# A nanobody against a Flavobacteriaceae DUF1801 protein

A tryptophan, with its broad aromatic ring, sits in a loop of the target, a DUF1801 domain-containing protein from Flavobacteriaceae. The binder was a 123-residue nanobody. Every structure and outcome here was predicted by a model, and none was tested experimentally.

Target sequence: MNKIKEVDEYIKKAPTQQSETLEKLRNLILETVPKSEELFKWGQPVYATEKNYVYLKSTKNHVNLGFFNFDKITDTNNLLEGTGKSMRHIKISNIDNFDINTLKEMIKQSSKF

Starting nanobody: QVQLVESGGGLVQAGGSLRLSCTASGRTSSIEGMAWFRQAPGKERDRVSAISWGDDYTWYHDSVKGRFTISRDNAKNTVYLQMNSLKPEDTAVYYCAAFPDFLDLETDSYDYWGQGTQVTVSS

The predicted pose of the binder on its target:
Amino acid sequence: MNKIKEVDEYIKKAPTQQSETLEKLRNLILETVPKSEELFKWGQPVYATEKNYVYLKSTKNHVNLGFFNFDKITDTNNLLEGTGKSMRHIKISNIDNFDINTLKEMIKQSSKF
Amino acid sequence: QVQLVESGGGLVQAGGSLRLSCTASGRTSSIEGMAWFRQAPGKERDRVSAISWGDDYTWYHDSVKGRFTISRDNAKNTVYLQMNSLKPEDTAVYYCAAFPDFLDLETDSYDYWGQGTQVTVSS
């Protein structure tokens, strides 16, 4: 219901490993924040409530789970990378290496902007 | 830190072509793409084109679609803007900017900017 065709196509076009990671992260986001609007903006999946709060970006070797504003996110495990003024991301090569509950909490915190 | 240097500007007749370059140096692993902006005299800075790393996504303002092409050379940390069929309305200072994560066309809050290169298109 929340899923849009443009994101289906983005996931399908990604390399096989990234496609699997994208699908798992997509489902995790929508499970964690069921009221999210799934959008496709500037070539990438974007998730919003009142504001954009996370995005997904596939690269050759990993998927970024990105956050539009990191100052409300508790990052005790030092997962966030990046040098932007407000944006940070987690580089995910294999989602099985991450604690899913930690990812859920970070997604939830970001959604409360 | 990241430094951006533009080059390739100049004076050209209407209908002509120029190729702009933007070369990044410093901590280039901290950027995920580049965008071109332009500012004509007495006007606000306007978005021209952008390219995102990793997925090769490209974006063009409607006013330049079909005439301008953005490309990159990863080995040289350089982005190019090939500008064809130039019009006097394209006269502006062209700036490159880098973004660290995500191309967001709803904001112009980019972390790194070049000093600009002048493009003048005579009628």

Residues are numbered sequentially along each chain, with no antibody numbering scheme. Mutations were all in the nanobody, and each variant was compared with its parent, the best design up to that point. The starting design could not be placed confidently on the target.

## G to H at position 54, D to Q at position 101, D to Y at position 111

This variant ranked worse than the parent. It added a ring to CDR2 and removed two negative charges from CDR3. Neither design had a reliable pose, so contacts could not explain the difference.

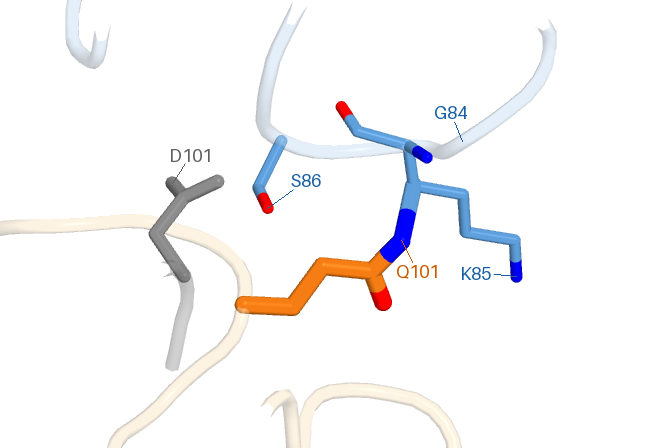
D to Q at position 101 near target G84, K85 and S86, with the old binder laid onto the new pose (old side chain gray, new orange, target blue). The close-ups each come from a single predicted structure, whose polar contacts are dashed; a bond that most other predictions lack is treated as absent in the text.

## L to M at position 105

This CDR3 mutation was expected to hurt. It traded a branched hydrophobic side chain for a more flexible one, and the binding position remained uncertain.

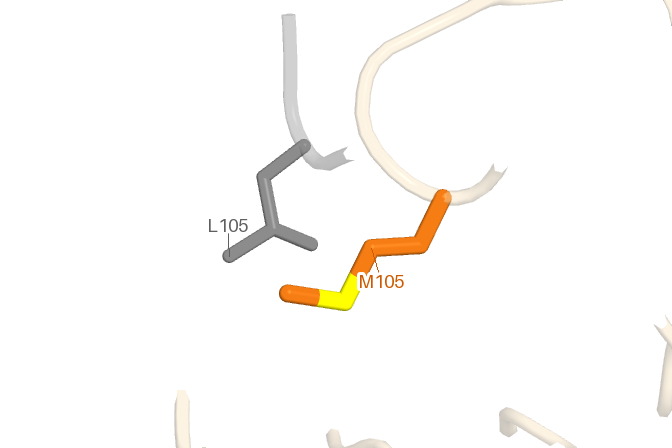
L to M at position 105, with the old binder laid onto the new pose and no target residue close enough to draw.

## G to D at position 54, L to M at position 105

Pairing the same methionine with an aspartate in CDR2 also ranked worse. Aspartate adds charge and restricts the backbone more than glycine, but there was no dependable interface in which to judge either effect.

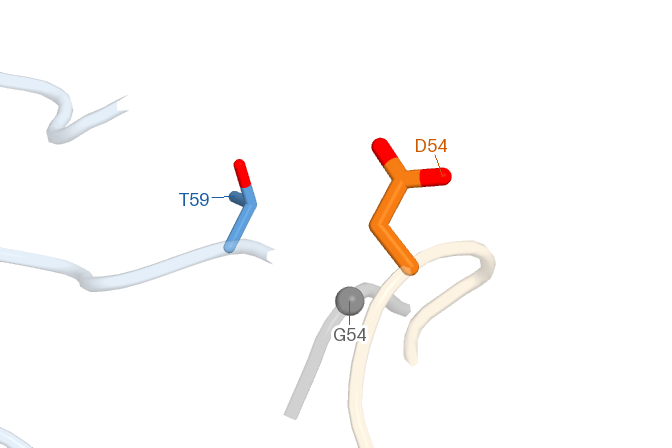
G to D at position 54, shown with target T59.

## F to W at position 102

Enlarging this CDR3 ring gave what was expected to be a weaker binder. The extra aromatic surface did not settle the nanobody on the target.

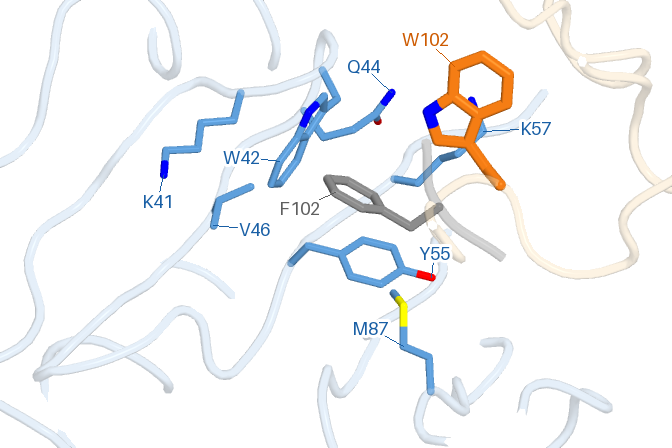
F to W at position 102, shown with target K41, W42, Q44, V46, Y55, K57 and M87.

## S to K at position 30, F to Q at position 102, D to N at position 111

Together these mutations were expected to hurt. CDR1 gained a positive charge, while CDR3 lost a ring and an acid. The pose was still unresolved, leaving the cause unclear.

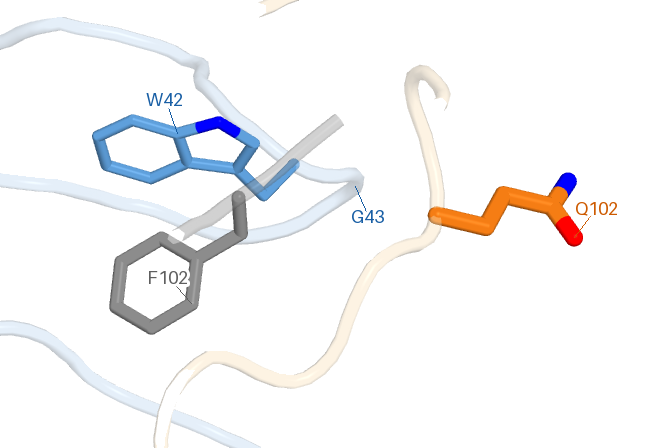
F to Q at position 102 near target W42 and G43, with the old binder laid onto the new pose.

## S to A at position 30, L to P at position 103

The pair ranked worse. Alanine removed a hydroxyl from CDR1 and proline constrained CDR3, with no trustworthy pose emerging. The starting design remained the parent.

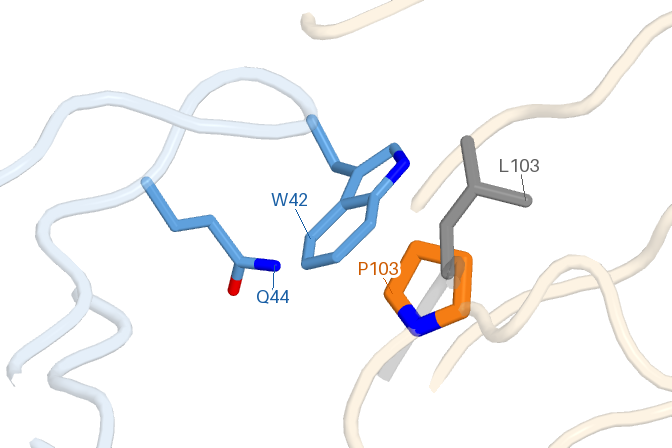
L to P at position 103, shown with target W42 and Q44.

## E to D at position 32, D to N at position 55, S to D at position 109

This variant ranked better and became the parent. The nanobody now had a defined pose, and every mutated residue touched the target. In CDR1, the shorter acid D32 formed a salt bridge with target K57. In CDR2, the neutral N55 hydrogen-bonded to target Q44. In CDR3, D109 lay against target K85 and formed a salt bridge with it.

Matching acids to the target's lysines plausibly helped fix the orientation, although the mutations were not tested separately.

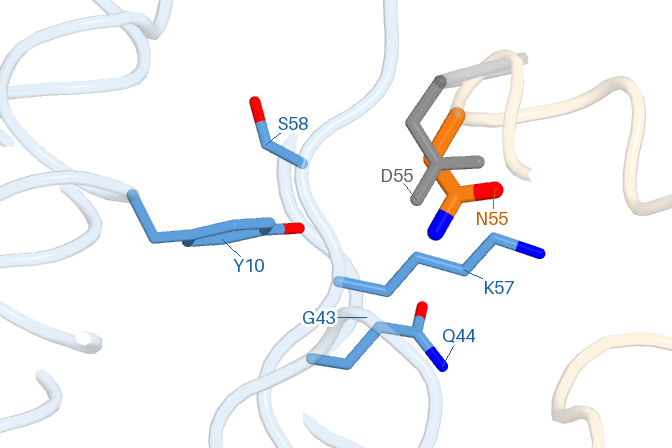
D to N at position 55, shown with target Y10, G43, Q44, K57 and S58.

## G to N at position 54, D to H at position 101

These mutations were expected to hurt badly, and the pose became unreliable. Binder G54 had made no consistent contact. Binder D101, by contrast, had hydrogen-bonded to target Y55 and N64, rested against Y55 and H89, and held K57 through a salt bridge and a backbone hydrogen bond.

Histidine is bulkier and lacks the negative charge, so it probably disrupted this network. The loss of glycine's flexibility may also have contributed.

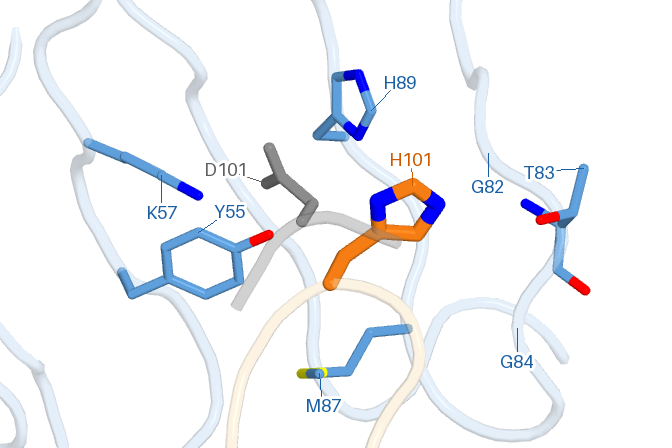
D to H at position 101, shown with target Y55, K57, G82, T83, G84, M87 and H89.

## P to K at position 100, L to M at position 105

This CDR3 double mutant was expected to be a stronger binder and was carried forward. Binder P100 had only grazed target T83 and G84, whereas K100 packed against T83 and hydrogen-bonded to it. M105 lay on the target's loop tryptophan, W42, as the leucine had.

Other contacts shifted too. Binder N55 gained a hydrogen bond to the backbone of target W42, F99 met target M87, and Y110 made a backbone hydrogen bond to target K85. Binder Y57 and D111 lost their packing against target G43 and G84, respectively.

Replacing proline may have let the loop settle differently. The methionine had ranked worse alone in the starting design, and its contribution here was unknown.

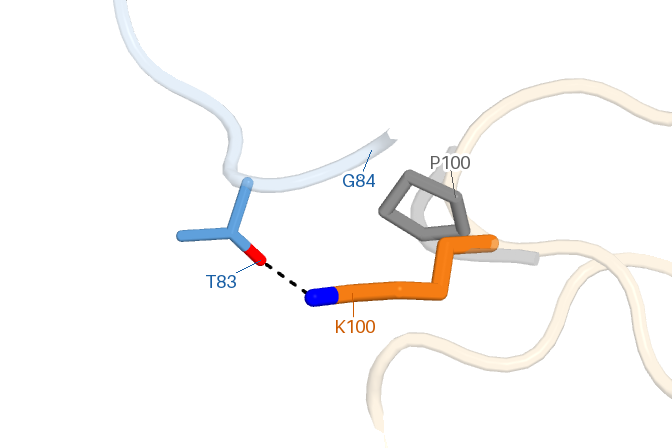
P to K at position 100, shown with target T83 and G84.

## D to Q at position 101, D to L at position 104, E to W at position 106

Replacing these CDR3 acids ranked far worse and left no clear pose. In the parent, D101 had kept its backbone hydrogen bond to target K57, and D104 lay against target W42 and M87. Binder E106 had formed a salt bridge with target K41, hydrogen-bonded to N52 and touched W42.

Tryptophan could not replace that salt bridge. Losing so much negative charge beside a lysine-rich site was a likely cause, though no single mutation could be blamed.

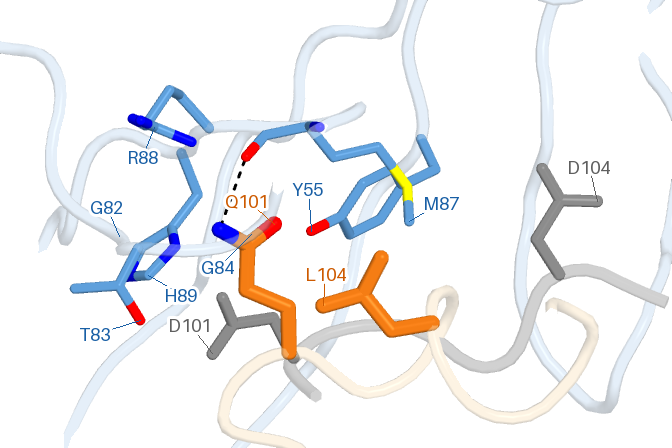
D to Q at position 101 and D to L at position 104, shown with target Y55, G82, T83, G84, M87, R88 and H89.

## Y to R at position 57, D to N at position 101, Y to F at position 110

The result was expected to be a much weaker binder, and its placement was uncertain. Binder Y57, in CDR2, had rested on target W42, while D101 and Y110 had made backbone hydrogen bonds to target K57 and K85.

Backbone bonds can in principle survive such conservative substitutions. The damage may instead have come from losing the Y57 ring or from making the binder more positive.

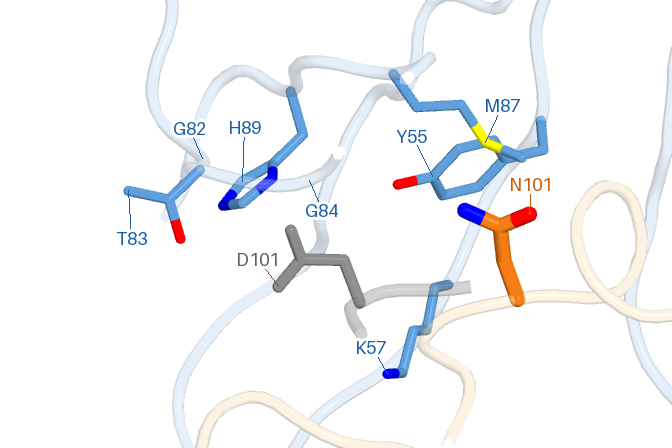
D to N at position 101 near target Y55, K57, G82, T83, G84, M87 and H89, with the variant laid onto the earlier design's pose.

## N to D at position 55, D to G at position 104

This variant ranked far below the parent and lost its defined pose. Binder N55 had touched target G43 and hydrogen-bonded to the backbone of W42. Aspartate lacks asparagine's side-chain donor, which would matter if the partner was a carbonyl. Glycine at 104 removed the side chain beside target W42 and M87 and probably loosened CDR3. Either could have accounted for the drop.

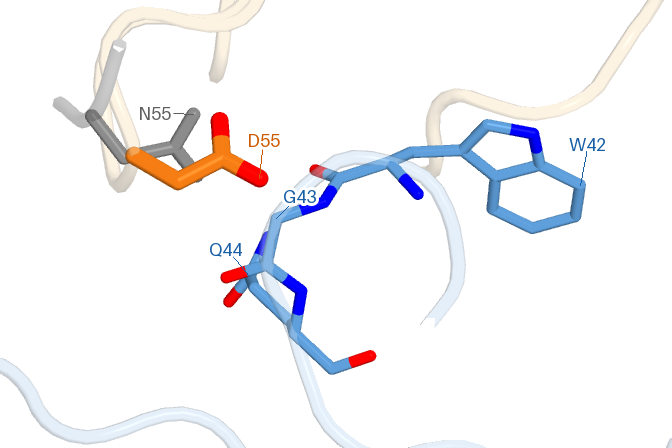
N to D at position 55 near target W42, G43 and Q44, with the variant laid onto the earlier design's pose.

## K to F at position 100

This single mutation was expected to help, and the variant became the parent. The lysine's contacts with target T83 gave way to phenylalanine packing against G84. Binder F99 moved from target M87 to S86, and D111 regained its contact with target G84.

Glycine leaves the backbone exposed, and a flat ring may cover it better than proline or lysine. Removing a positive charge near target K85 may also have helped. The hydrogen bond to T83 was evidently dispensable.

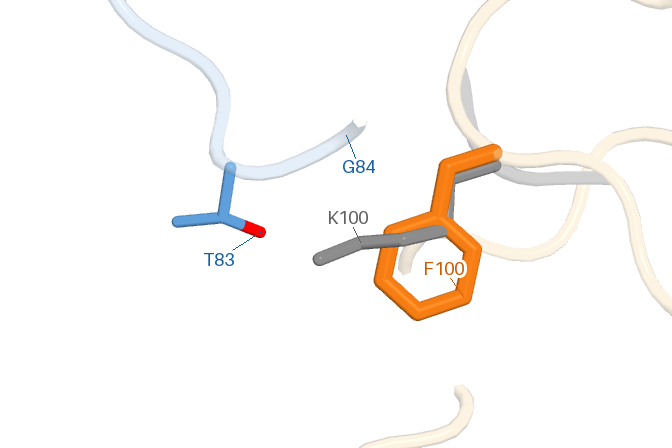
K to F at position 100, shown with target T83 and G84.

## F to W at position 99, D to P at position 104

These CDR3 mutations were expected to hurt severely, and the nanobody could no longer be placed reliably. Binder F99 had lain against target S86, and D104 against W42 and M87. A larger ring may have crowded the first contact, or proline may have distorted the loop while removing its charge.

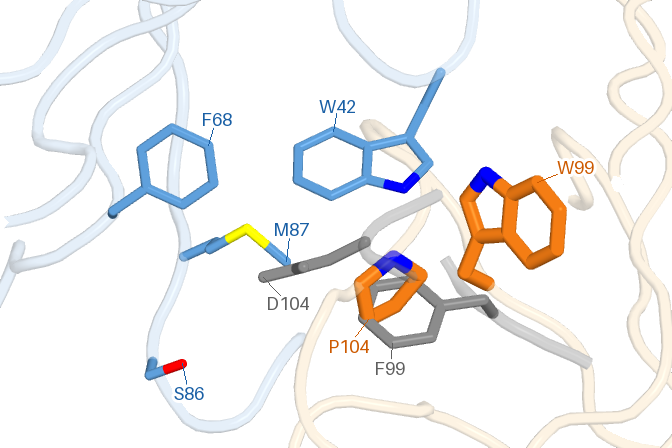
D to P at position 104 and F to W at position 99, shown with target W42, F68, S86 and M87.

## D to A at position 111

Alone, this mutation ranked far worse and left the pose undefined. Binder D111 had packed against target G84 and hydrogen-bonded to the backbone of K85. Alanine has no side-chain acceptor, which suggested that the carboxylate anchored this end of CDR3 to the target loop. Its charge may have mattered as well.

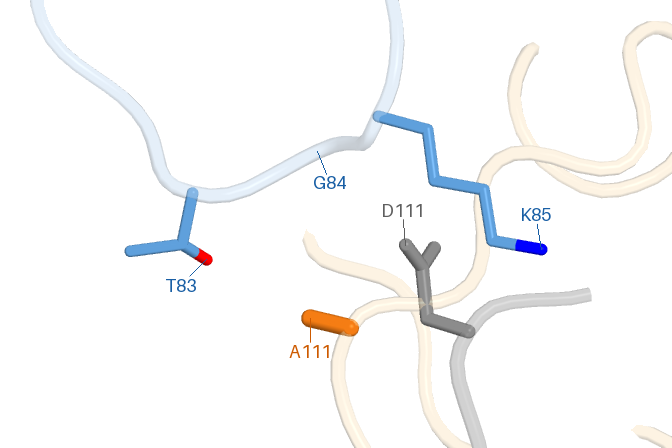
D to A at position 111, shown with target T83, G84 and K85.

## Y to R at position 57, F to D at position 99

A much weaker binder was expected from this pair, and no convincing pose remained. Charged side chains replaced the rings that had rested on target W42 and S86. Lost packing was a reasonable explanation, but R57 had again arrived in company, so its own effect stayed unknown.

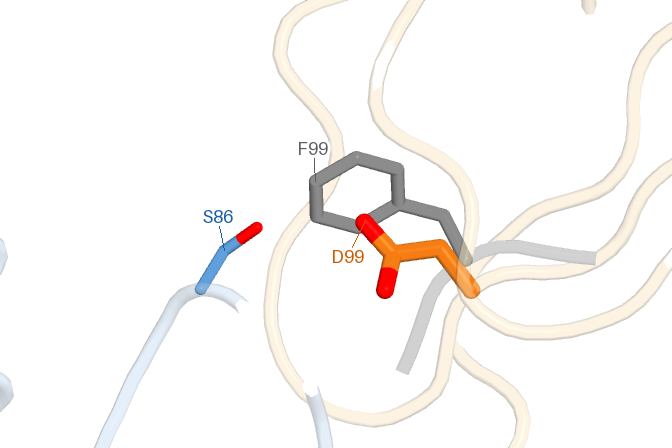
F to D at position 99 near target S86, with the variant laid onto the earlier design's pose.

## F to Y at position 100, F to L at position 102, E to F at position 106

This combination ranked far worse, with no reliable pose. Binder F102 had nestled among target W42, Q44, V46, Y55, F68 and M87, a largely hydrophobic pocket that leucine would probably fill less well. Phenylalanine at 106 could not reproduce the glutamate's polar bonds to target K41 and N52. Tyrosine added a hydroxyl to the ring on target G84, and its effect could not be separated from the others.

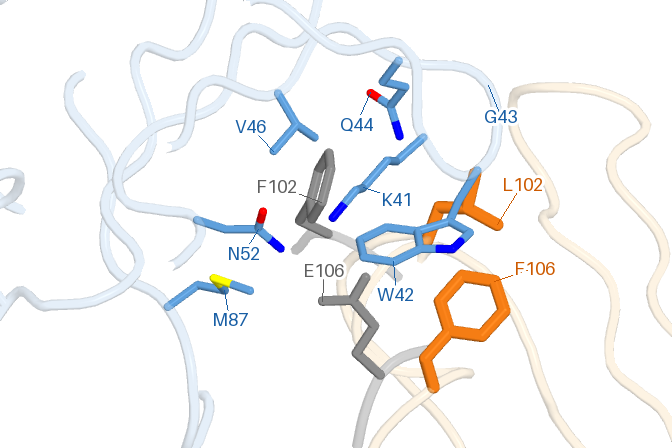
F to L at position 102 and E to F at position 106 near target K41, W42, G43, Q44, V46, N52 and M87, with the variant laid onto the earlier design's pose.

## The final design

The best design came from K to F at position 100. It differed from the start by D32, N55, F100, M105 and D109 and ranked far better, although its predicted interface was only moderately confident.

Final nanobody: QVQLVESGGGLVQAGGSLRLSCTASGRTSSIDGMAWFRQAPGKERDRVSAISWGNDYTWYHDSVKGRFTISRDNAKNTVYLQMNSLKPEDTAVYYCAAFFDFLDMETDDYDYWGQGTQVTVSS

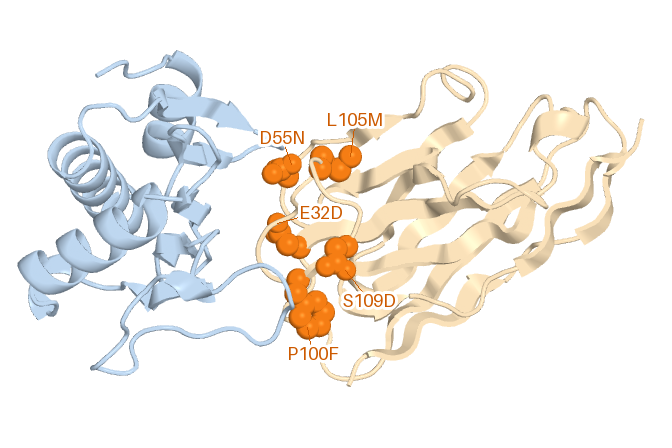
The final complex, with the target pale blue, the binder pale orange and side chains that differ from the start as orange spheres.

## What the target wants from a binder

The predictions favored a CDR3-led interface built around target W42. Binder F102 occupied the pocket beside that tryptophan, with Y57, D104, M105 and E106 also lying against it and N55 hydrogen-bonding to its backbone. No variant that replaced F102 ranked better.

They also favored acids facing the target's lysines: binder D32 for K57, E106 for K41 and D109 for K85. Along the target loop from G84 to S86, they favored phenylalanines at binder positions 99 and 100, the backbone bond of Y110, and aspartate at 111. The clearest evidence, from single mutations, was for F over K at 100 and D over A at 111.

The changes to avoid, on these predictions, were removing the acids at binder positions 101, 104, 106 and 111, and putting charges in place of the rings at 57 and 99. Most of those warnings came from combined mutations, so they applied more firmly to the pattern than to any one position.